A small, acidic protein sets a binder a double chemical problem: its exposed hydrophobic side chains have to be covered, while the carboxylates around them have to be given partners or left in water. The target here was a biotin attachment protein from Alphaproteobacteria, possibly a single domain of it, and the binder was a nanobody of 120 residues. All structures and effects on binding described here were computed, and none was checked by experiment.

The target sequence: MADSVPLVVPDGLWEEDDAEAVVSAWLYEEGDCVTEGRVICELMVEKVSFDIEAPASGILKIVAKKEVSVSRGDLLAQIEA

The starting nanobody: QVQLQESGGGLVQAGGSLRLSCAASGSLSSNGLMGWYRQAPGKQRELVAAISAREKVFYANSVKGRFTISRDNAANTVYLQMNSLKPEDTAVYYCNVFLGGGGGGFDQYWGQGTQVTVSS

Structure prediction before any mutation:
Amino acid sequence: MADSVPLVVPDGLWEEDDAEAVVSAWLYEEGDCVTEGRVICELMVEKVSFDIEAPASGILKIVAKKEVSVSRGDLLAQIEA
Amino acid sequence: QVQLQESGGGLVQAGGSLRLSCAASGSLSSNGLMGWYRQAPGKQRELVAAISAREKVFYANSVKGRFTISRDNAANTVYLQMNSLKPEDTAVYYCNVFLGGGGGGFDQYWGQGTQVTVSS
């Protein structure tokens, strides 16, 4: 079980605690192999775009699909090594 | 350090219900993501449900409408209410806590698992 790493919306990207982001893009598809540190997802908050990097290398399992609203700490994806 | 202990698994007839609990010992930040995974024989491990510190929930499509995740932050405990159980829900269920993220590091904790068996 230790080979699954969730990707969550990071703290500190925007000032408003209760503001929501929208998943504006996934740069990889479900089942793709991703590399730690590469940008794999983009979030949009009030016209500002934020790049989200893979937290580990492995197989991408998308949880929050494009155009879904998310808040800080919410699950975006799983990375399965 | 955090230790996770699952309870509530067992054998149940199809259509029945079980409630899983997972108590965390140790210090958890209020921002931890808590969840349940399962692995059936011969299948890949899958995320079943997750709940954020702000109580936003995710469910796998196979369990939506039947399972409910909840958490008690004061007790550092996450629950999974499993209703209308089917034989395909048979698996070992694992509790998970994820702390951190955001590029510097993270801590992830797993329970030892609890067996759920649903007979037809």

Residues are numbered sequentially along each chain, not by an antibody scheme. In the starting model, the nanobody's Leu33, Phe98 and Phe106 covered the target's Val5, Pro6, Val8 and Leu75. CDR2 reached the target around Asp74, and framework residues met its N-terminus and Gln78. A script chose the edits, and each variant was built from and compared with the incumbent, the best design up to that point.

The first variant had valine in place of Phe98, a CDR3 residue whose ring rested on the target's Pro6 and Val8. It was predicted to bind more weakly, and the starting design remained the incumbent. No reliable placement on the target emerged, so there were no new contacts to inspect. Valine is hydrophobic but much shorter than phenylalanine, and it probably could not cover the same surface.

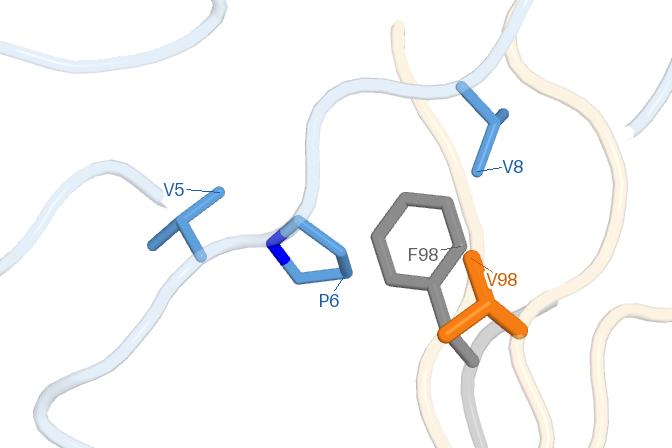
Valine (orange) in place of Phe98 (gray), with the target's Val5, Pro6 and Val8 in blue. The close-ups each come from a single predicted structure, whose polar contacts are dashed; the description keeps to bonds found in a majority of the models.

Next came proline in place of Gly100, which only grazed the target's Val8 from CDR3. The prediction was again for weaker binding, with no trustworthy model of the complex. Glycine can adopt backbone angles closed to other residues, and this part of the loop may have needed that freedom or simply lacked room for a side chain.

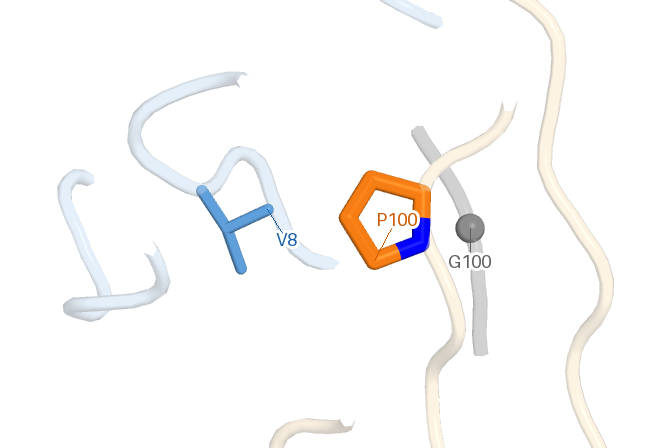
Proline in place of Gly100, beside the target's Val8.

One variant combined asparagine in place of Arg54 with tryptophan in place of Phe98. The CDR2 arginine had hydrogen-bonded to the backbone of the target's Asp17 and Arg72, while the phenylalanine covered Pro6 and Val8. This pair was predicted to bind more weakly and gave no dependable pose. Asparagine lacks arginine's reach and charge, and tryptophan may have been too bulky, but the two effects could not be separated.

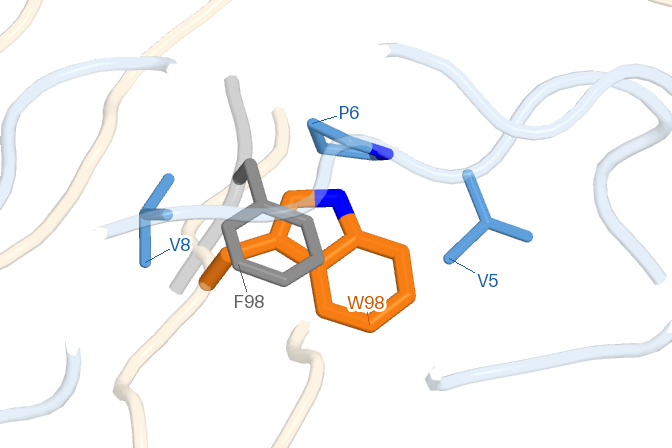
Tryptophan in place of Phe98, near the target's Val5, Pro6 and Val8.

The same positions, with the same original contacts, then received serine in place of Arg54 and isoleucine in place of Phe98. Weaker binding was predicted, and the arrangement of the complex was uncertain. Serine was probably too short to reach the target's backbone, and branched isoleucine is a poor copy of a flat ring. Either could have been responsible.

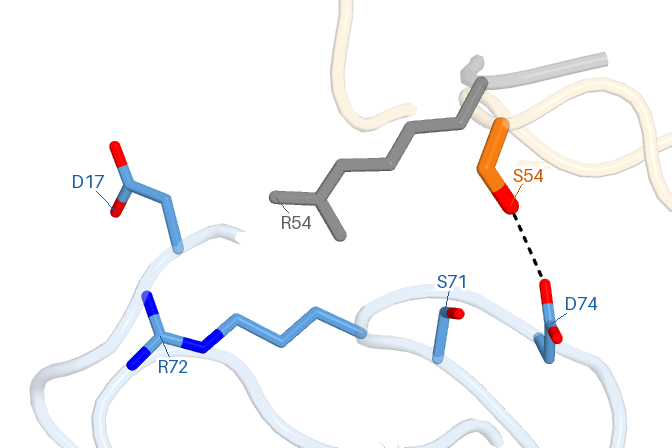
Serine in place of Arg54, with the target's Asp17, Ser71, Arg72 and Asp74.

Another variant carried arginine in place of Lys56 and leucine in place of Gly101. In CDR2, the lysine had lain against the target's Asp74, forming a salt bridge with it and a hydrogen bond to the backbone of Ser69. The CDR3 glycine had no consistent contact. The variant was predicted to bind far more tightly and became the incumbent.

Arg56 kept the lysine's interactions, while Leu101 just brushed the target's Pro10 and Asp11. Elsewhere, the nanobody's Ser29 gained a hydrogen bond to Asp11, Asn31 settled against that same aspartate, and Leu33 reached Val8. In the framework, Tyr37 lost its hydrogen bond to the target's Gln78, and Arg45 left Met1. Arginine's broad charged group may have suited Asp74, or leucine may have steadied the loop near Asp11. Both edits were carried forward, with their shares of the gain unknown.

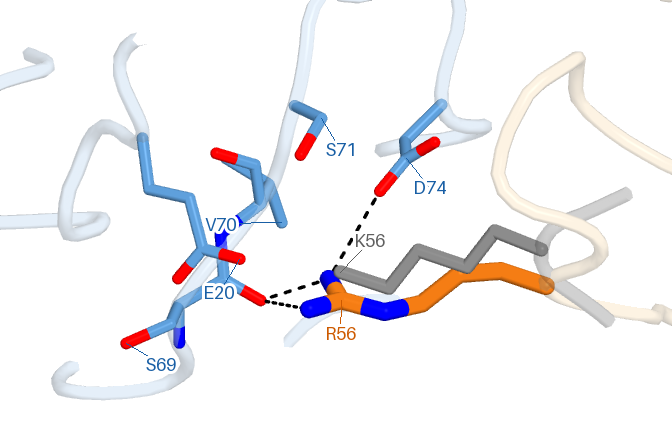
Arginine in place of Lys56, among the target's Ser69, Val70, Ser71 and Asp74.

Arginine was then tried in place of Gly105, a CDR3 residue with no lasting hold on the target. This variant was predicted to bind more tightly and took over as the incumbent. The arginine made no regular contact either, so contacts did not explain the gain. Longer-range attraction to an acidic target was one possibility, and a less floppy loop was another.

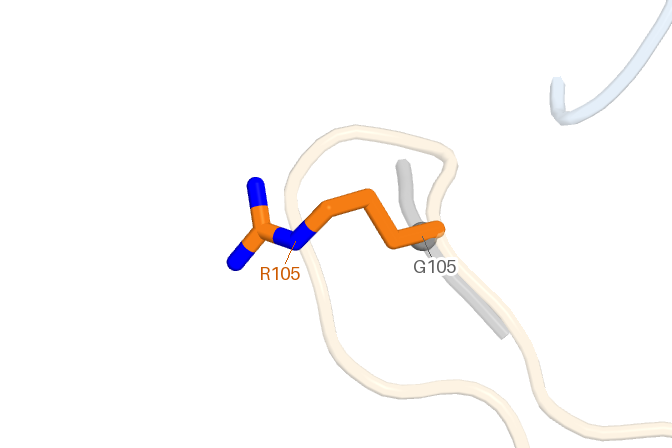
Arginine in place of Gly105, with no target residue close enough to be drawn.

The following variant had lysine in place of Ser29 and isoleucine in place of Gly100. Both old residues now engaged the target's Asp11, the CDR1 serine through a hydrogen bond and the glycine through a backbone-to-backbone bond. Binding was predicted to be far weaker, and no convincing pose was found. Lysine's charge might seem suited to an aspartate, but its length could have spoiled a close fit. Isoleucine, like proline before it, may have disturbed a turn that favored glycine.

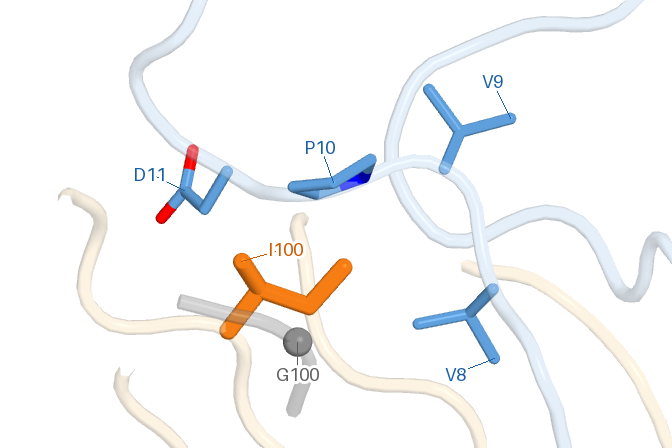
Isoleucine in place of Gly100, with the variant laid onto the earlier design's pose beside the target's Val8, Val9, Pro10 and Asp11.

A single edit put isoleucine in place of Leu33, the CDR1 residue lying on the target's Val8 and Leu75. Although the two side chains are isomers, the variant was predicted to bind far more weakly. Ile33 kept both partners and added Pro6, but the whole nanobody shifted. It picked up contacts with the target's Ser4, Val63 and Asp74, while its Ser29 and Asn31 let go of Asp11 and its Phe58 left Leu75. Branching nearer the backbone probably changed how the binder sat, at a cost that the new contacts did not repay.

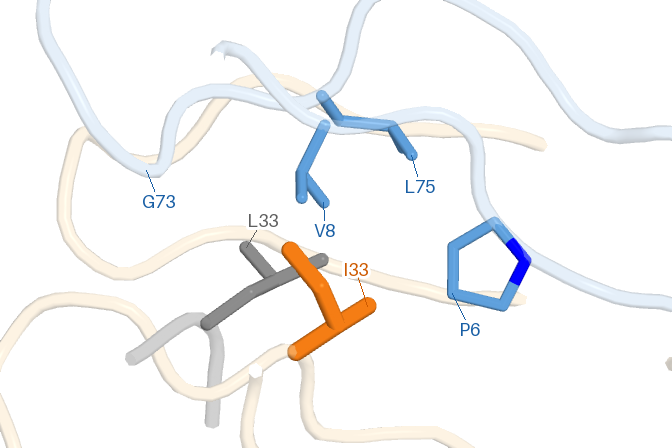
Isoleucine in place of Leu33, with the target's Pro6, Val8, Gly73 and Leu75.

Tyrosine in place of Phe98 was paired with serine in place of Gly103. By this stage the phenylalanine covered the target's Val5, Pro6 and Val8, and the CDR3 glycine lightly touched Glu53. Much weaker binding was predicted. Tyr98 retained the ring's contacts and added a hydrogen bond to the backbone of Pro6, while Ser103 stayed at the fringe of Glu53. Neither change showed an obvious defect.

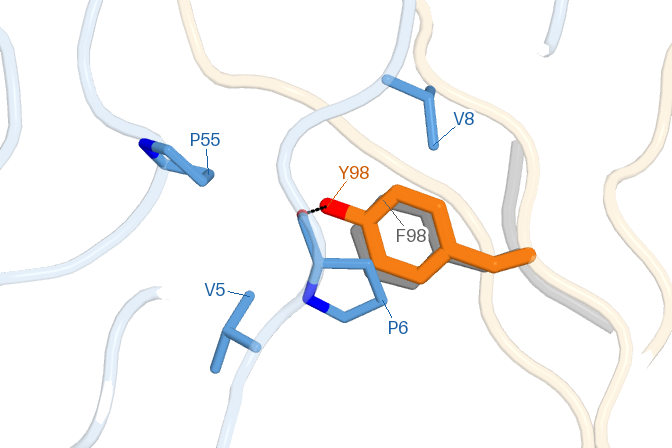
Tyrosine in place of Phe98, as part of the paired edit, with the target's Val5, Pro6, Val8 and Pro55.

Tyrosine in place of Phe98 was also tested alone, on the same Val5, Pro6 and Val8 patch. It too was predicted to bind far more weakly, so this edit was enough to account for the preceding loss. The hydrogen bond to Pro6 appeared again, and the nanobody's Arg54 gained a salt bridge with the target's Asp18. These contacts did not explain the decline. Burying a hydroxyl means stripping away its water, and perhaps the new bond did not cover that cost.

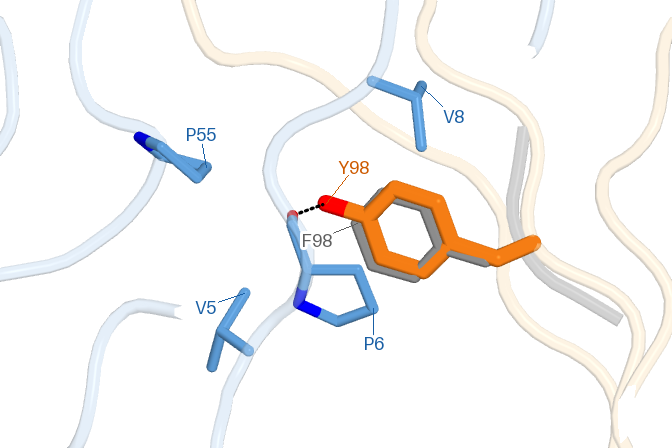
Tyrosine in place of Phe98 as the only edit, near the target's Val5, Pro6, Val8 and Pro55.

Two aromatic residues entered together, phenylalanine in place of Leu33 and tyrosine in place of Gly102. The leucine had sat on the target's Val8 and Leu75, and the CDR3 glycine had skimmed Pro10. The variant was predicted to bind far more weakly and could not be placed with confidence. Crowding at either site was plausible, and the isoleucine variant had already suggested that position 33 was sensitive to shape.

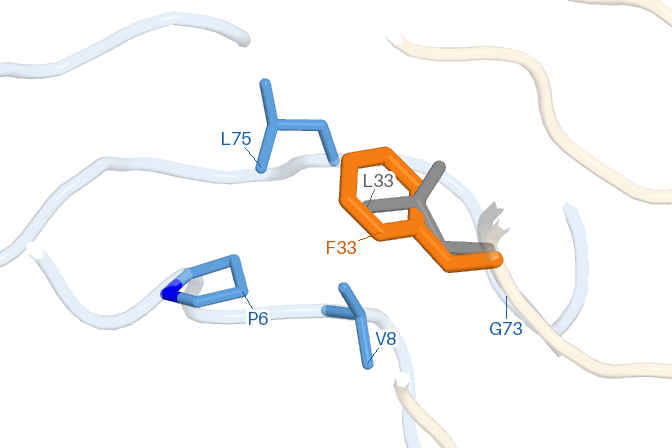
Phenylalanine in place of Leu33, near the target's Pro6, Val8, Gly73 and Leu75.

Further along CDR3, tyrosine went in place of Gly104, which had slight contact with the target's Glu53, Ala54 and Pro55. Predicted binding became much weaker. The tyrosine only grazed Glu53, and the nanobody's Ser29, Asn31 and Leu99 all lost their hold on Asp11. The large ring apparently found no pocket and may have rearranged the loop, with consequences well beyond the edited position.

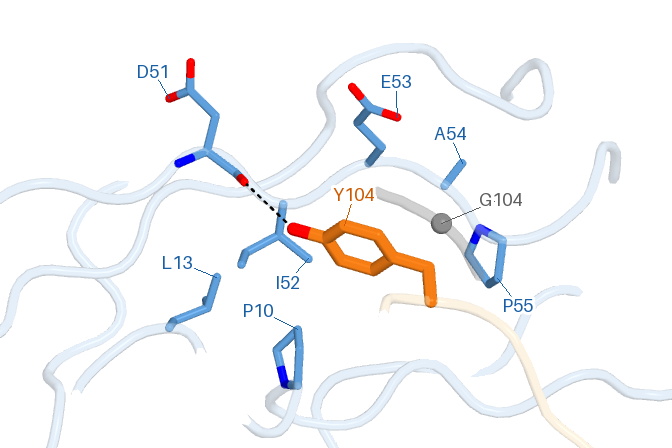
Tyrosine in place of Gly104, with target residues including Glu53, Ala54 and Pro55.

The next variant had tyrosine in place of Arg54, which now lay against the target's Ser71, and glycine in place of Phe106, which covered Val5 and Pro55 from CDR3. It was predicted to bind far more weakly. Tyr54 leaned on the target's Arg72 and hydrogen-bonded to it, but Gly106 held nothing and the pose moved. The nanobody's Tyr37 regained Gln78 and its Leu101 engaged Asp11, while Ser29 and Asn31 came away from that aspartate. Losing a hydrophobic ring was a likely cost, although the loss of arginine's charge could also have mattered.

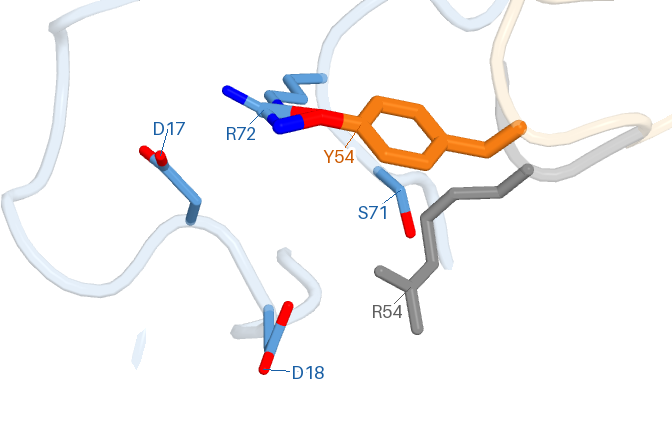
Tyrosine in place of Arg54, with the target's Asp17, Asp18, Ser71 and Arg72.

Serine was introduced in place of Leu99, a CDR3 residue that pressed against the target's Asp11. The model predicted much weaker binding. Ser99 no longer met Asp11 and made only a glancing contact with Val8. Even beside a charged residue, leucine's bulk seemed useful, probably because it filled space and supported the neighboring hydrogen bonds.

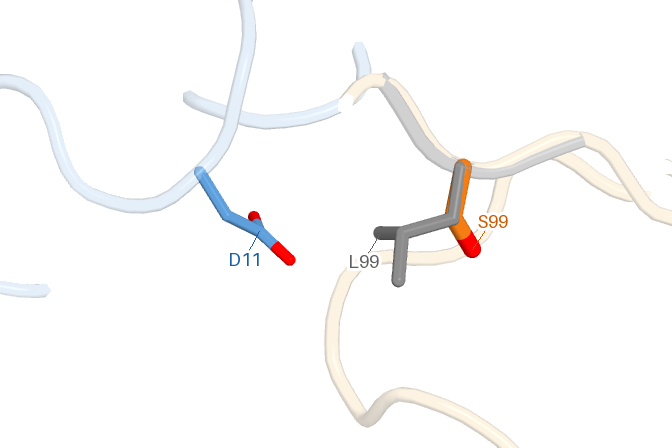
Serine in place of Leu99, near the target's Asp11.

Lysine in place of Ser30 came together with proline in place of Gly102. The CDR1 serine had no persistent target contact, and the glycine only skimmed Pro10. This variant was predicted to bind more tightly and became the incumbent, carrying both edits forward. Lys30 lay along the target's Asp17 and formed a salt bridge with it, and the neighboring Asn31 gained a hydrogen bond to the same residue. Pro102 nestled against the target's Gly12 and Leu13. Each edit turned a nearly idle position into a contact, and proline may also have stiffened the loop, but neither was tested alone.

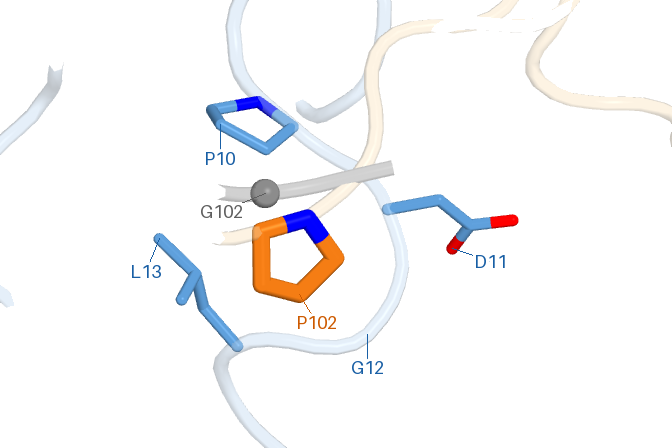
Proline in place of Gly102, with the target's Pro10, Asp11, Gly12 and Leu13.

Aspartate was then put in place of Asn31, which hydrogen-bonded to the target's Asp11 and Asp17 and rested against Asp11 and Arg72. The variant was predicted to bind about as tightly as the incumbent, which stayed. Asp31 formed a salt bridge with Arg72, but it also brought a negative charge close to both aspartates, and the nanobody's Ser29 lost its bond to Asp11. Attraction and repulsion probably came close to cancelling.

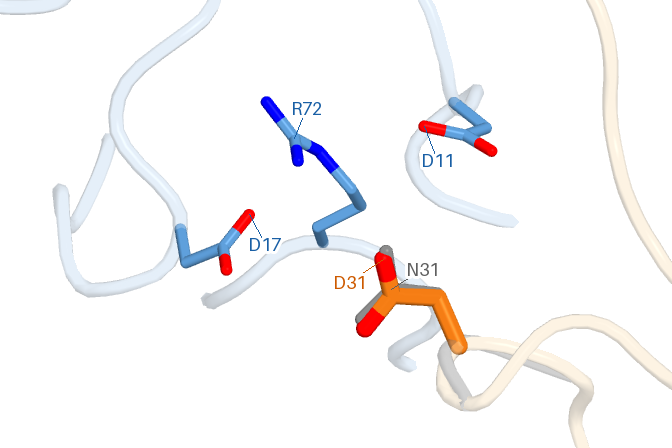
Aspartate in place of Asn31, among the target's Asp11, Asp17 and Arg72.

A further variant had arginine in place of Ser52 and leucine in place of Phe98. The CDR2 serine had sat against the target's Asp74 and hydrogen-bonded to it, and the phenylalanine still covered Val5, Pro6 and Val8. Far weaker binding was predicted, with no credible pose. Arginine may have been too large for the space beside Asp74, and leucine may have covered the patch less well than the ring. The pair did not show which mattered more.

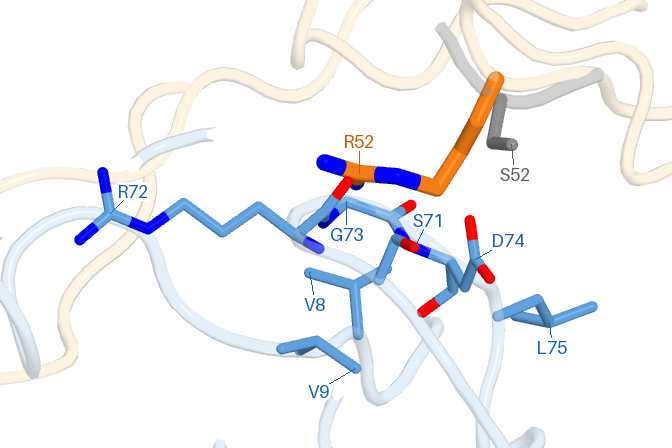
Arginine in place of Ser52, with the variant laid onto the earlier design's pose near the target's Arg72, Gly73, Asp74 and Leu75.

The best design overall therefore carried Lys30, Arg56, Leu101, Pro102 and Arg105. It was predicted to bind far more tightly than the starting nanobody, and its interface was modeled with confidence.

The final sequence: QVQLQESGGGLVQAGGSLRLSCAASGSLSKNGLMGWYRQAPGKQRELVAAISARERVFYANSVKGRFTISRDNAANTVYLQMNSLKPEDTAVYYCNVFLGLPGGRFDQYWGQGTQVTVSS

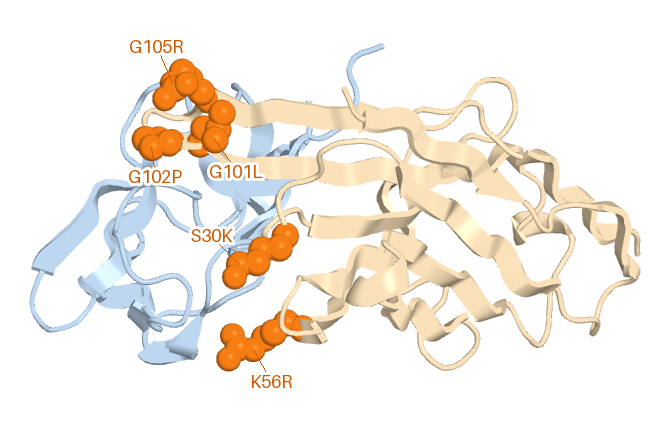
The whole final complex, with the target in pale blue, the binder in pale orange and the side chains that differ from the start as orange spheres.

The predictions favored a closely fitted hydrophobic center. The binder's Phe98 covered the target's Val5, Pro6 and Val8, its Leu33 lay on Val8 and Leu75, its Phe106 on Val5 and Pro55, and its Phe58 on Val63, Leu75 and Gln78. The clearest preferences were for phenylalanine at 98 and leucine at 33, where even close relatives lowered predicted binding when tried alone.

Around that center, the models favored positive charges and hydrogen-bond donors facing the target's aspartates. The binder's Lys30 met Asp17, Arg45 met Asp3, Arg54 met Asp18, and Arg56 and the small Ser52 shared Asp74. Arg105 helped without a direct partner. The target's Asp11 was held by the binder's Ser29, Asn31, Leu99 and the backbone of Gly100, with Pro102 alongside on Gly12 and Leu13.

The predictions argued against reshaping the hydrophobic center, shrinking Leu99, replacing Gly100 or putting a bulky ring at 104, and a negative charge at 31 brought no advantage. Extra contacts were of little use when the grip on Asp11 loosened. The edits that were kept either preserved a contact's chemistry or altered positions that had scarcely touched the target.